Client: The target is an archaeal DUF167 domain-containing protein.

Target sequence: MILRYQVEVEFHKDYVRVEGDKIFVGLKSRPERGEANMELIKKLAKYFGVSSSQVKIVSGWKSRTKIVEIGSEEEKV

Starting antibody Fv: VH: EVQLVESGGGLVQPGGSLRLSCAASGFTFSRAWMNWVRQAPGKGLEWVGQIKSEYVGYTTHYAESVKGRFTISRDDSKNSLYLQMNSLKTEDTAVYYCARDLFGPRNIFDYWGQGTTVTVSS VL: DIVMTQTPLSLSVTPGQPASISCKSSQSLRLLFGSNYLNWVLQKPGQSPQRLIYEASNRYSGVPDRFSGSGSGTDFTLKISRVEAEDVGVYYCMQGKMPVTFGQGTKLEIK

Backbone model:
């Protein structure tokens, strides 16, 4: 099971807000692509209660507007 | 395997109190959002409330029918969800289920417990 | 609160024949990517509810492919292409916009 979200990134903030299949995210990182994207993946993984490997940026790597997929397969404890 | 087991149901008089438990196993409980849903005898399902994960501050939401009387809590160290029911009314008579929310914000309940029966009667 | 209306409330079907259940919501359940806040659960006799369909049309793992969900917005349908004895129970639609609400249920019986 995979759920798709449109993500809007705001820098120099620290929050996650989900509205339907849109996510608004405040990232502490500067807008350097590698660091911001890693923070985004970690933050969403924590919010949704999944592992980082279950969070995938599928488009918009260089953009403040991204499409992210979150996997649904249950992990064993 | 994901398992949810409710307990603590019983017979109680109107105005009384009761505390329900839901023991969870087979998943990382602390990351999950958890729900209570009830079913009155011969009736359909009614959502009671939700508690979110630690990461999002353990915030709670309640159906209007129970707001102010019921309190949802959790103990992540014990993999347990709780429902404190106060000022019980006869209309609170139901089987109470706990349900796990798949991916929190979408409110997709993927696993349900077996239920525990609460009877509020004189 | 979003009101969920199921029809019929009771359904009696000969084994091997199709069944169809309608669920209508008082507000649109549609999401940006064409998914919907609509789920189906089944409660078999003497059992707790169990997952069946998420986001209107997606079967959970282990759900037979004779079950299919469709619809968007306010109108949704659950179909069983060939009813089997194990399909007996009460089917509920539920919507995931807070506060969560359920349809009244549709009792499926075998003739």

Consultant: All the structures and outcomes we discuss are computed predictions, not measurements.

Client: Numbering each chain sequentially, does light-chain Y60→L weaken or strengthen binding?

Consultant: Neither; predicted binding is steady. Both side chains rest against target M1 from CDR-L2, suggesting that this contact needs no aromatic ring. The starting design remains the parent, our best so far.

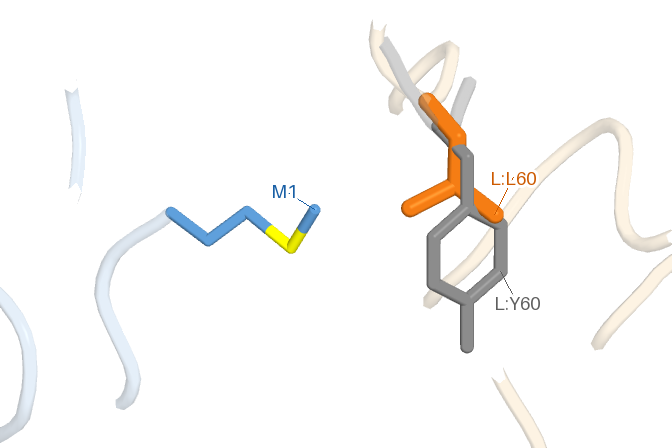
Light-chain Y60→L beside target M1, with the old side chain gray, the new one orange and target residues blue. Throughout, dashed lines are the polar contacts of just the one model drawn; the description keeps to bonds found in a majority of the models.

Client: True or false: heavy-chain R106→D binds less tightly than the parent.

Consultant: True, predicted binding is far weaker. This CDR-H3 arginine lies against target L3, Y5 and D21, hydrogen-bonding to Y5 and the R4 backbone. Aspartate is much shorter and might be repelled by D21, but the variant cannot be placed reliably, so its contacts are unknown.

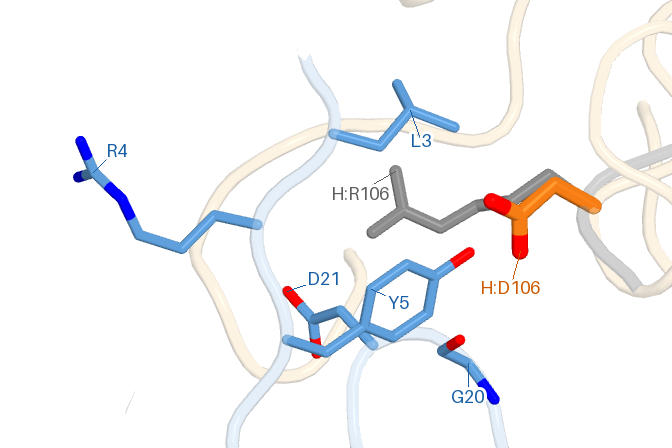
Heavy-chain R106→D overlaid on the parent's pose, near target L3, R4, Y5 and D21.

Client: Tell me whether heavy-chain N107→I leaves binding better or worse.

Consultant: Better, as modelled, and this becomes the parent. Asparagine has no stable target contact, whereas isoleucine reaches from CDR-H3 to target M1 and L3. Covering those hydrophobic side chains probably outweighs heavy-chain P105 losing touch with target V18 and Y47.

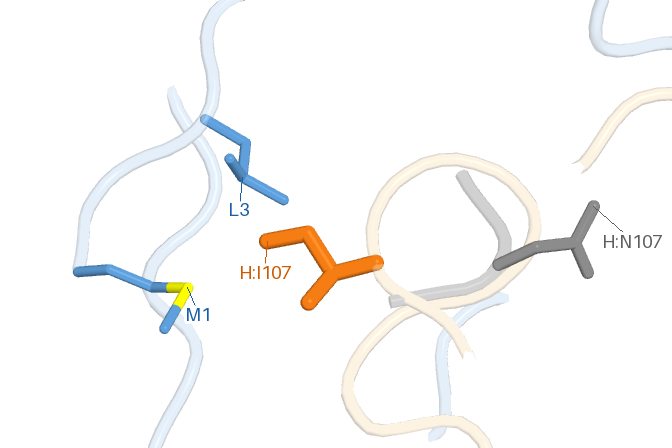
Heavy-chain N107→I with target M1 and L3.

Client: Were the binder to carry light-chain F33→E, how would it fare?

Consultant: Far worse than the parent, by prediction. The CDR-L1 phenylalanine touches target R4, Y5, Q6, D21 and I67. Glutamate keeps only the R4 contact and the backbone hydrogen bond to D21. A charged group apparently cannot substitute for that broad packing.

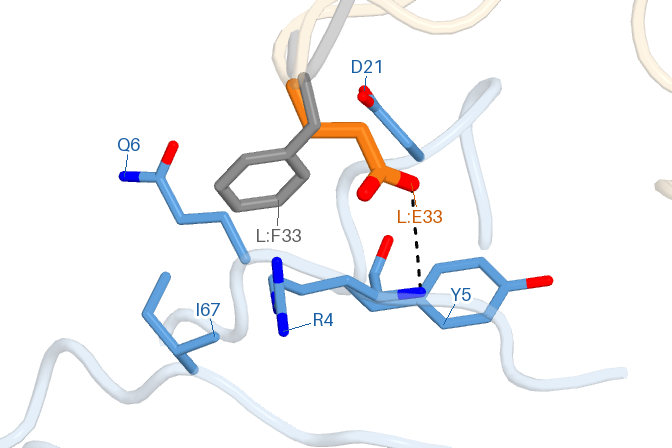
Light-chain F33→E among target R4, Y5, Q6, D21 and I67.

Client: Does heavy-chain F103→I weaken or strengthen binding?

Consultant: It strengthens predicted binding and is carried forward. In CDR-H3, phenylalanine meets target L3, Y5, F48, I70 and S72. Isoleucine retains just L3 and F48, while heavy-chain L102 picks up target E74. The smaller hydrophobic side chain may fit more comfortably, though the contacts alone don't explain the gain.

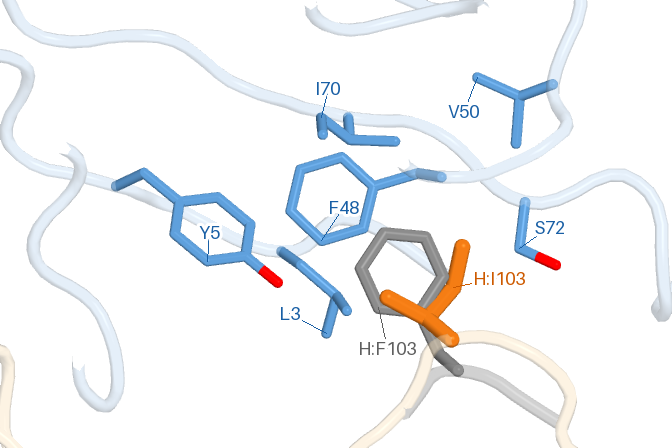
Heavy-chain F103→I with target L3, Y5, F48, I70 and S72.

Client: True or false: heavy-chain S53→T binds less tightly than the parent.

Consultant: False; computed binding is roughly equal. Neither small hydroxyl side chain engages the target consistently from CDR-H2. Heavy-chain L102 loses its contact with target E74 at no evident cost, and the parent stays.

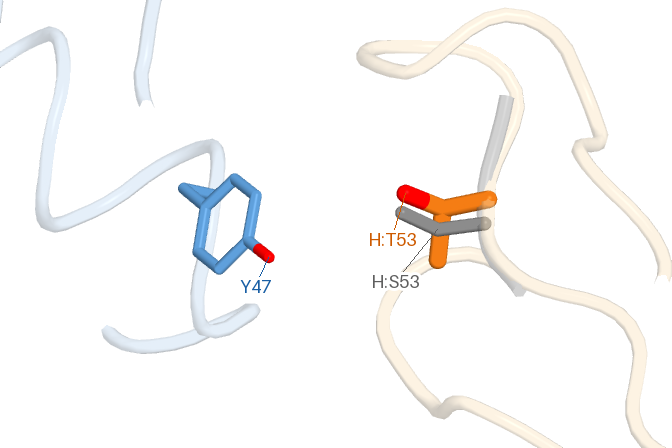
Heavy-chain S53→T near target Y47.

Client: Tell me whether light-chain L31→H leaves binding better or worse.

Consultant: Much worse, the prediction says. The CDR-L1 leucine covers target loop residues G20 and D21. Histidine hydrogen-bonds to D21 but leaves G20, and the binder shifts. Heavy-chain I103 and P105 gain contacts, yet heavy-chain R106 loses its bond to the target R4 backbone, and heavy-chain I107 loses target M1. Leucine may help keep the whole interface aligned.

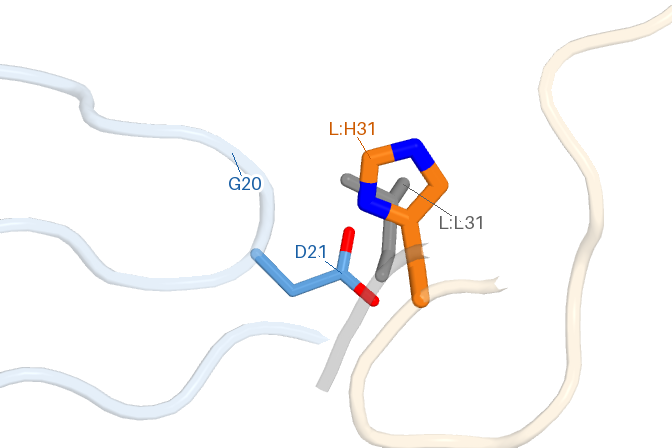
Light-chain L31→H beside target G20 and D21.

Client: Were the binder to carry heavy-chain I107→N, how would it fare?

Consultant: Likely worse than the parent. Restoring asparagine removes this position's contacts with target M1 and L3, and target E74 loses its salt bridge to light-chain R51. Heavy-chain P105 regains target V18 and Y47, apparently without compensating. Isoleucine stays.

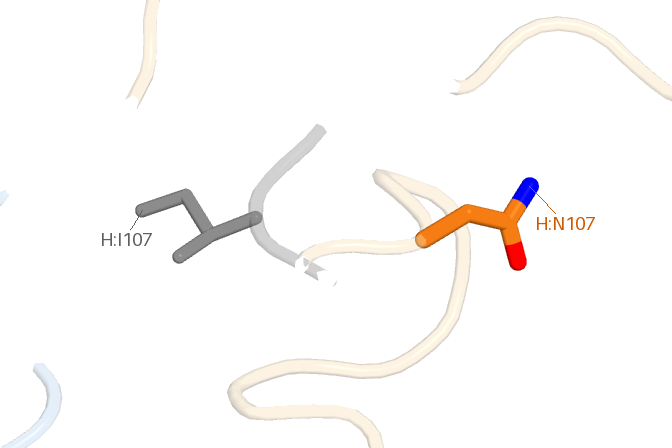
Heavy-chain I107→N, with the parent overlaid on the variant's pose and no target residue close enough to draw.

Client: Does light-chain F33→M weaken or strengthen binding?

Consultant: Neither; modelled binding holds, and the parent is unchanged. Methionine preserves phenylalanine's contacts with target R4, Y5, Q6, D21 and I67, including the backbone hydrogen bond. Set beside glutamate, this suggests that nonpolar bulk matters more here than aromaticity.

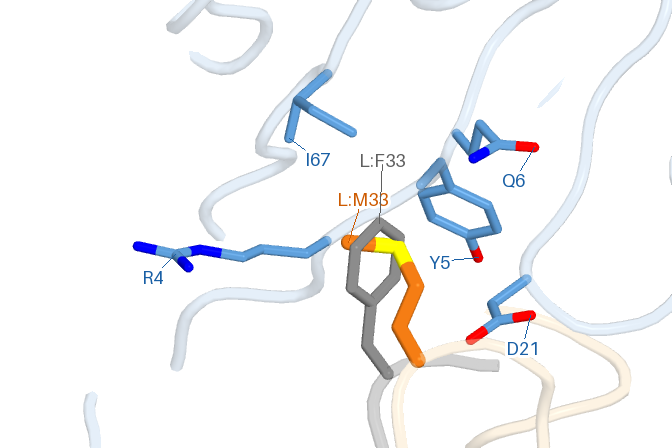
Light-chain F33→M among target R4, Y5, Q6, D21 and I67.

Client: True or false: heavy-chain W33→L binds less tightly than the parent.

Consultant: True, by a large predicted margin. The CDR-H1 tryptophan leans on Y47 in a target helix, while leucine makes no lasting target contact. Being hydrophobic seems insufficient without the reach and broad face of the indole ring.

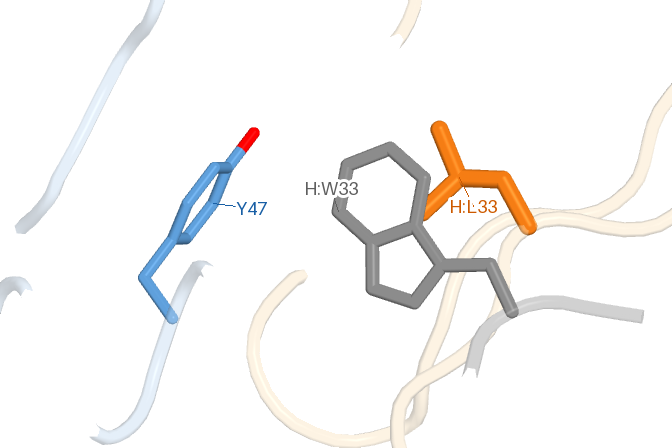
Heavy-chain W33→L beside target Y47.

Client: Tell me whether heavy-chain S53→T + light-chain R30→L + light-chain Y37→L leaves binding better or worse.

Consultant: Better in the prediction, so all three enter the parent. Heavy-chain 53 and light-chain 30 have no settled target contact before or after. In CDR-L1, Y37 touches target G20 and hydrogen-bonds to its backbone, and leucine gives up both interactions. The contacts don't account for the improvement. Threonine alone was neutral, but no single replacement can be credited.

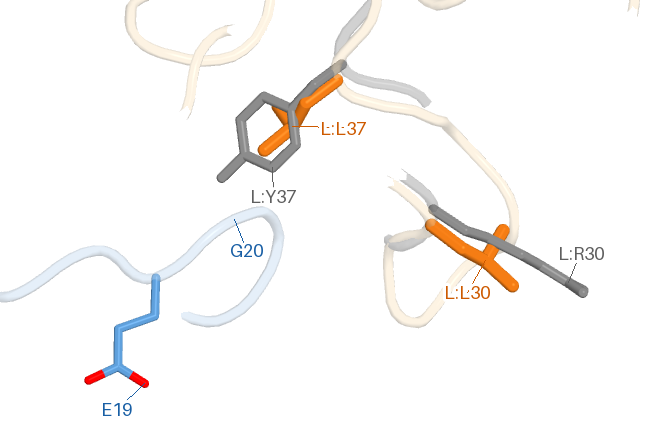
Light-chain R30→L + Y37→L with target E19 and G20.

Client: Were the binder to carry heavy-chain Y55→W + heavy-chain I103→L + light-chain Y60→R, how would it fare?

Consultant: Likely on par with the parent, which is retained. In CDR-H2, tryptophan keeps tyrosine's contacts with target K46 and Y47 and adds K43. Leucine keeps target L3 and F48 while trading S72 for I70. Arginine gives up tyrosine's contact with target E74 and only grazes V77. These replacements could each be neutral or could offset one another.

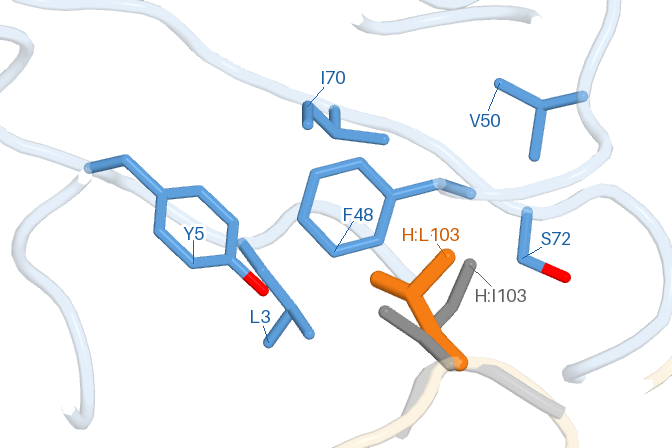
Heavy-chain I103→L with target L3, F48, I70 and S72.

Client: Does heavy-chain R106→Y weaken or strengthen binding?

Consultant: It greatly weakens predicted binding. Tyrosine touches target Y5, G20 and F48 and hydrogen-bonds to the G20 backbone, but loses arginine's L3 contact and R4 backbone bond. The salt bridge between light-chain R51 and target E74 also disappears. A hydrogen bond to the loop seems a poor substitute for one to the strand.

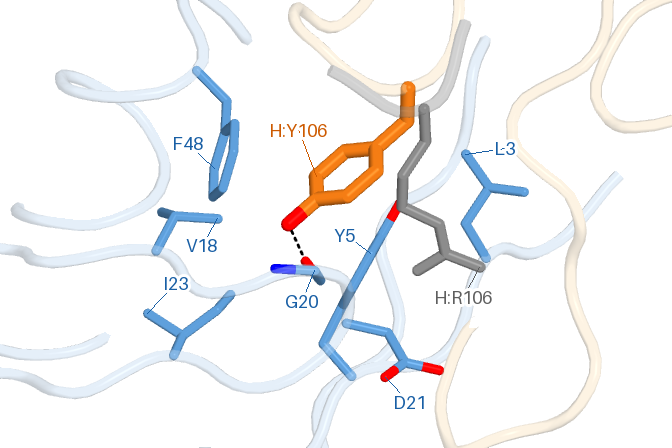
Heavy-chain R106→Y with target L3, Y5, G20 and F48.

Client: True or false: heavy-chain V56→N binds less tightly than the parent.

Consultant: False; expected binding is about equal, so valine stays. Both residues contact target Y47 from CDR-H2, and asparagine adds a hydrogen bond to its backbone. That bond may merely repay the cost of taking the amide out of water.

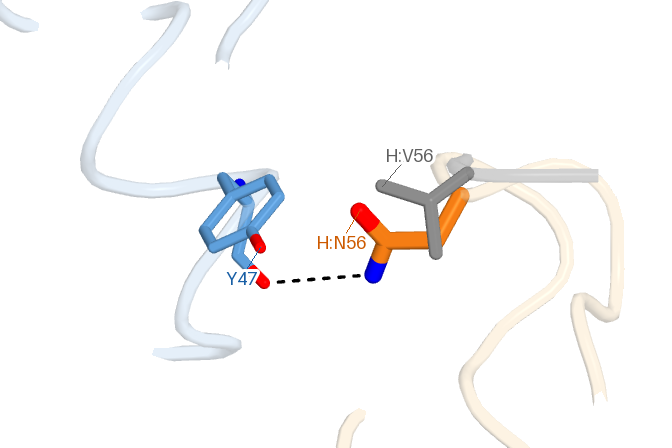
Heavy-chain V56→N beside target Y47.

Client: Tell me whether heavy-chain I103→L + heavy-chain I107→N + light-chain L37→Y leaves binding better or worse.

Consultant: Worse, as computed. Leucine at 103 keeps target L3 and S72 but loses F48, and asparagine lets go of target M1 and L3. Tyrosine regains its interactions with target G20, and heavy-chain P105 adds contacts. Asparagine is a plausible cause because it hurt on its own earlier, but this variant cannot separate the three.

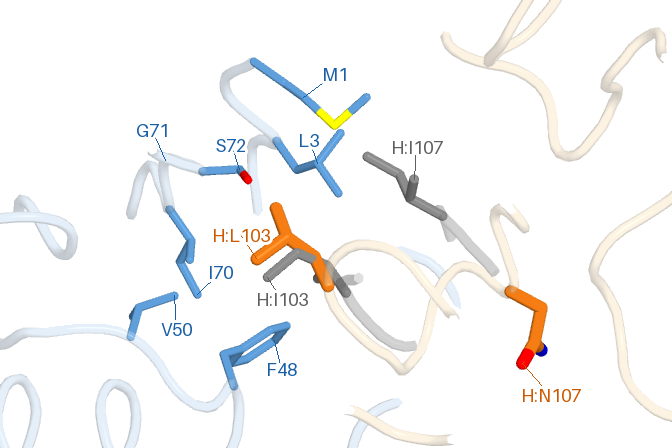
Heavy-chain I103→L + I107→N with target M1, L3, F48 and S72.

Client: Were the binder to carry heavy-chain R106→M, how would it fare?

Consultant: It is predicted to fare far worse. Methionine still lies against target L3 and Y5, but the hydrogen bond to the R4 backbone goes, as does the bridge from light-chain R51 to target E74. With the local packing preserved, this points to arginine's charged, hydrogen-bonding tip as the important feature.

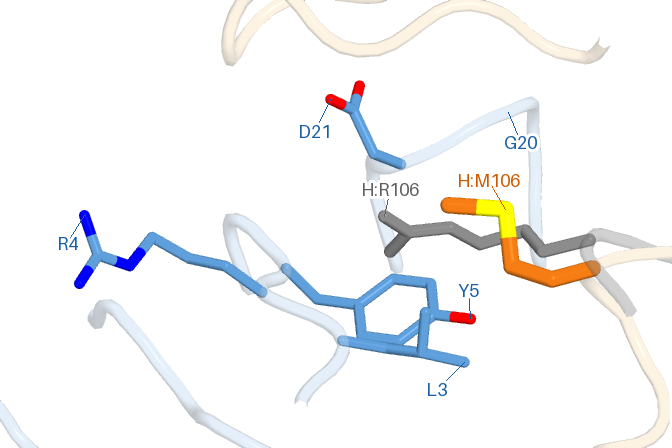
Heavy-chain R106→M with target L3, R4 and Y5.

Client: Which design ranks highest overall?

Consultant: The one carrying heavy-chain S53→T + F103→I + N107→I and light-chain R30→L + Y37→L. It is predicted to bind far better than the start, and its interface is modelled with confidence.

Its sequence: VH: EVQLVESGGGLVQPGGSLRLSCAASGFTFSRAWMNWVRQAPGKGLEWVGQIKTEYVGYTTHYAESVKGRFTISRDDSKNSLYLQMNSLKTEDTAVYYCARDLIGPRIIFDYWGQGTTVTVSS VL: DIVMTQTPLSLSVTPGQPASISCKSSQSLLLLFGSNLLNWVLQKPGQSPQRLIYEASNRYSGVPDRFSGSGSGTDFTLKISRVEAEDVGVYYCMQGKMPVTFGQGTKLEIK

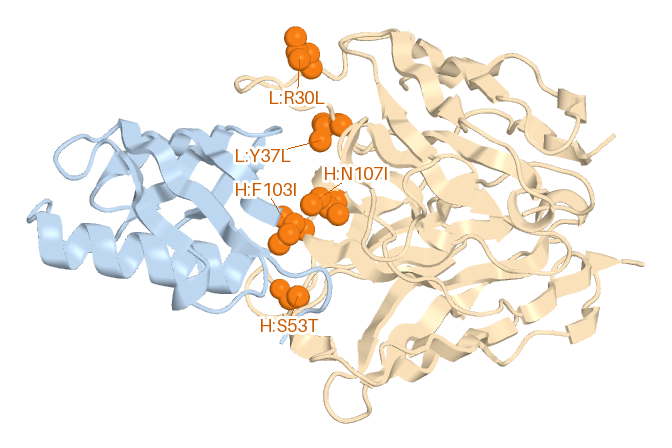
The final complex, with the target pale blue, the binder pale orange and side chains that differ from the start as orange spheres.

Client: What does this target want from a binder?

Consultant: The predictions favor a hydrophobic heavy-chain CDR-H3, with I103 against target L3 and F48 and I107 over target M1 and L3, alongside R106 bonding to the target R4 backbone. At the target helix, they favor heavy-chain W33 against Y47, while heavy-chain 56 accepts valine or asparagine. They also favor light-chain L31 over target G20 and D21, and a large nonpolar residue, phenylalanine or methionine, at light-chain 33. The leucines at light-chain 30 and 37 are supported only as a set with heavy-chain T53.

They argue against aspartate, tyrosine or methionine at heavy-chain 106, asparagine at heavy-chain 107, leucine at heavy-chain 33, histidine at light-chain 31 and glutamate at light-chain 33. Preserving the hydrophobic fit and the arginine's bond to the strand appears to matter more than adding hydrogen bonds elsewhere.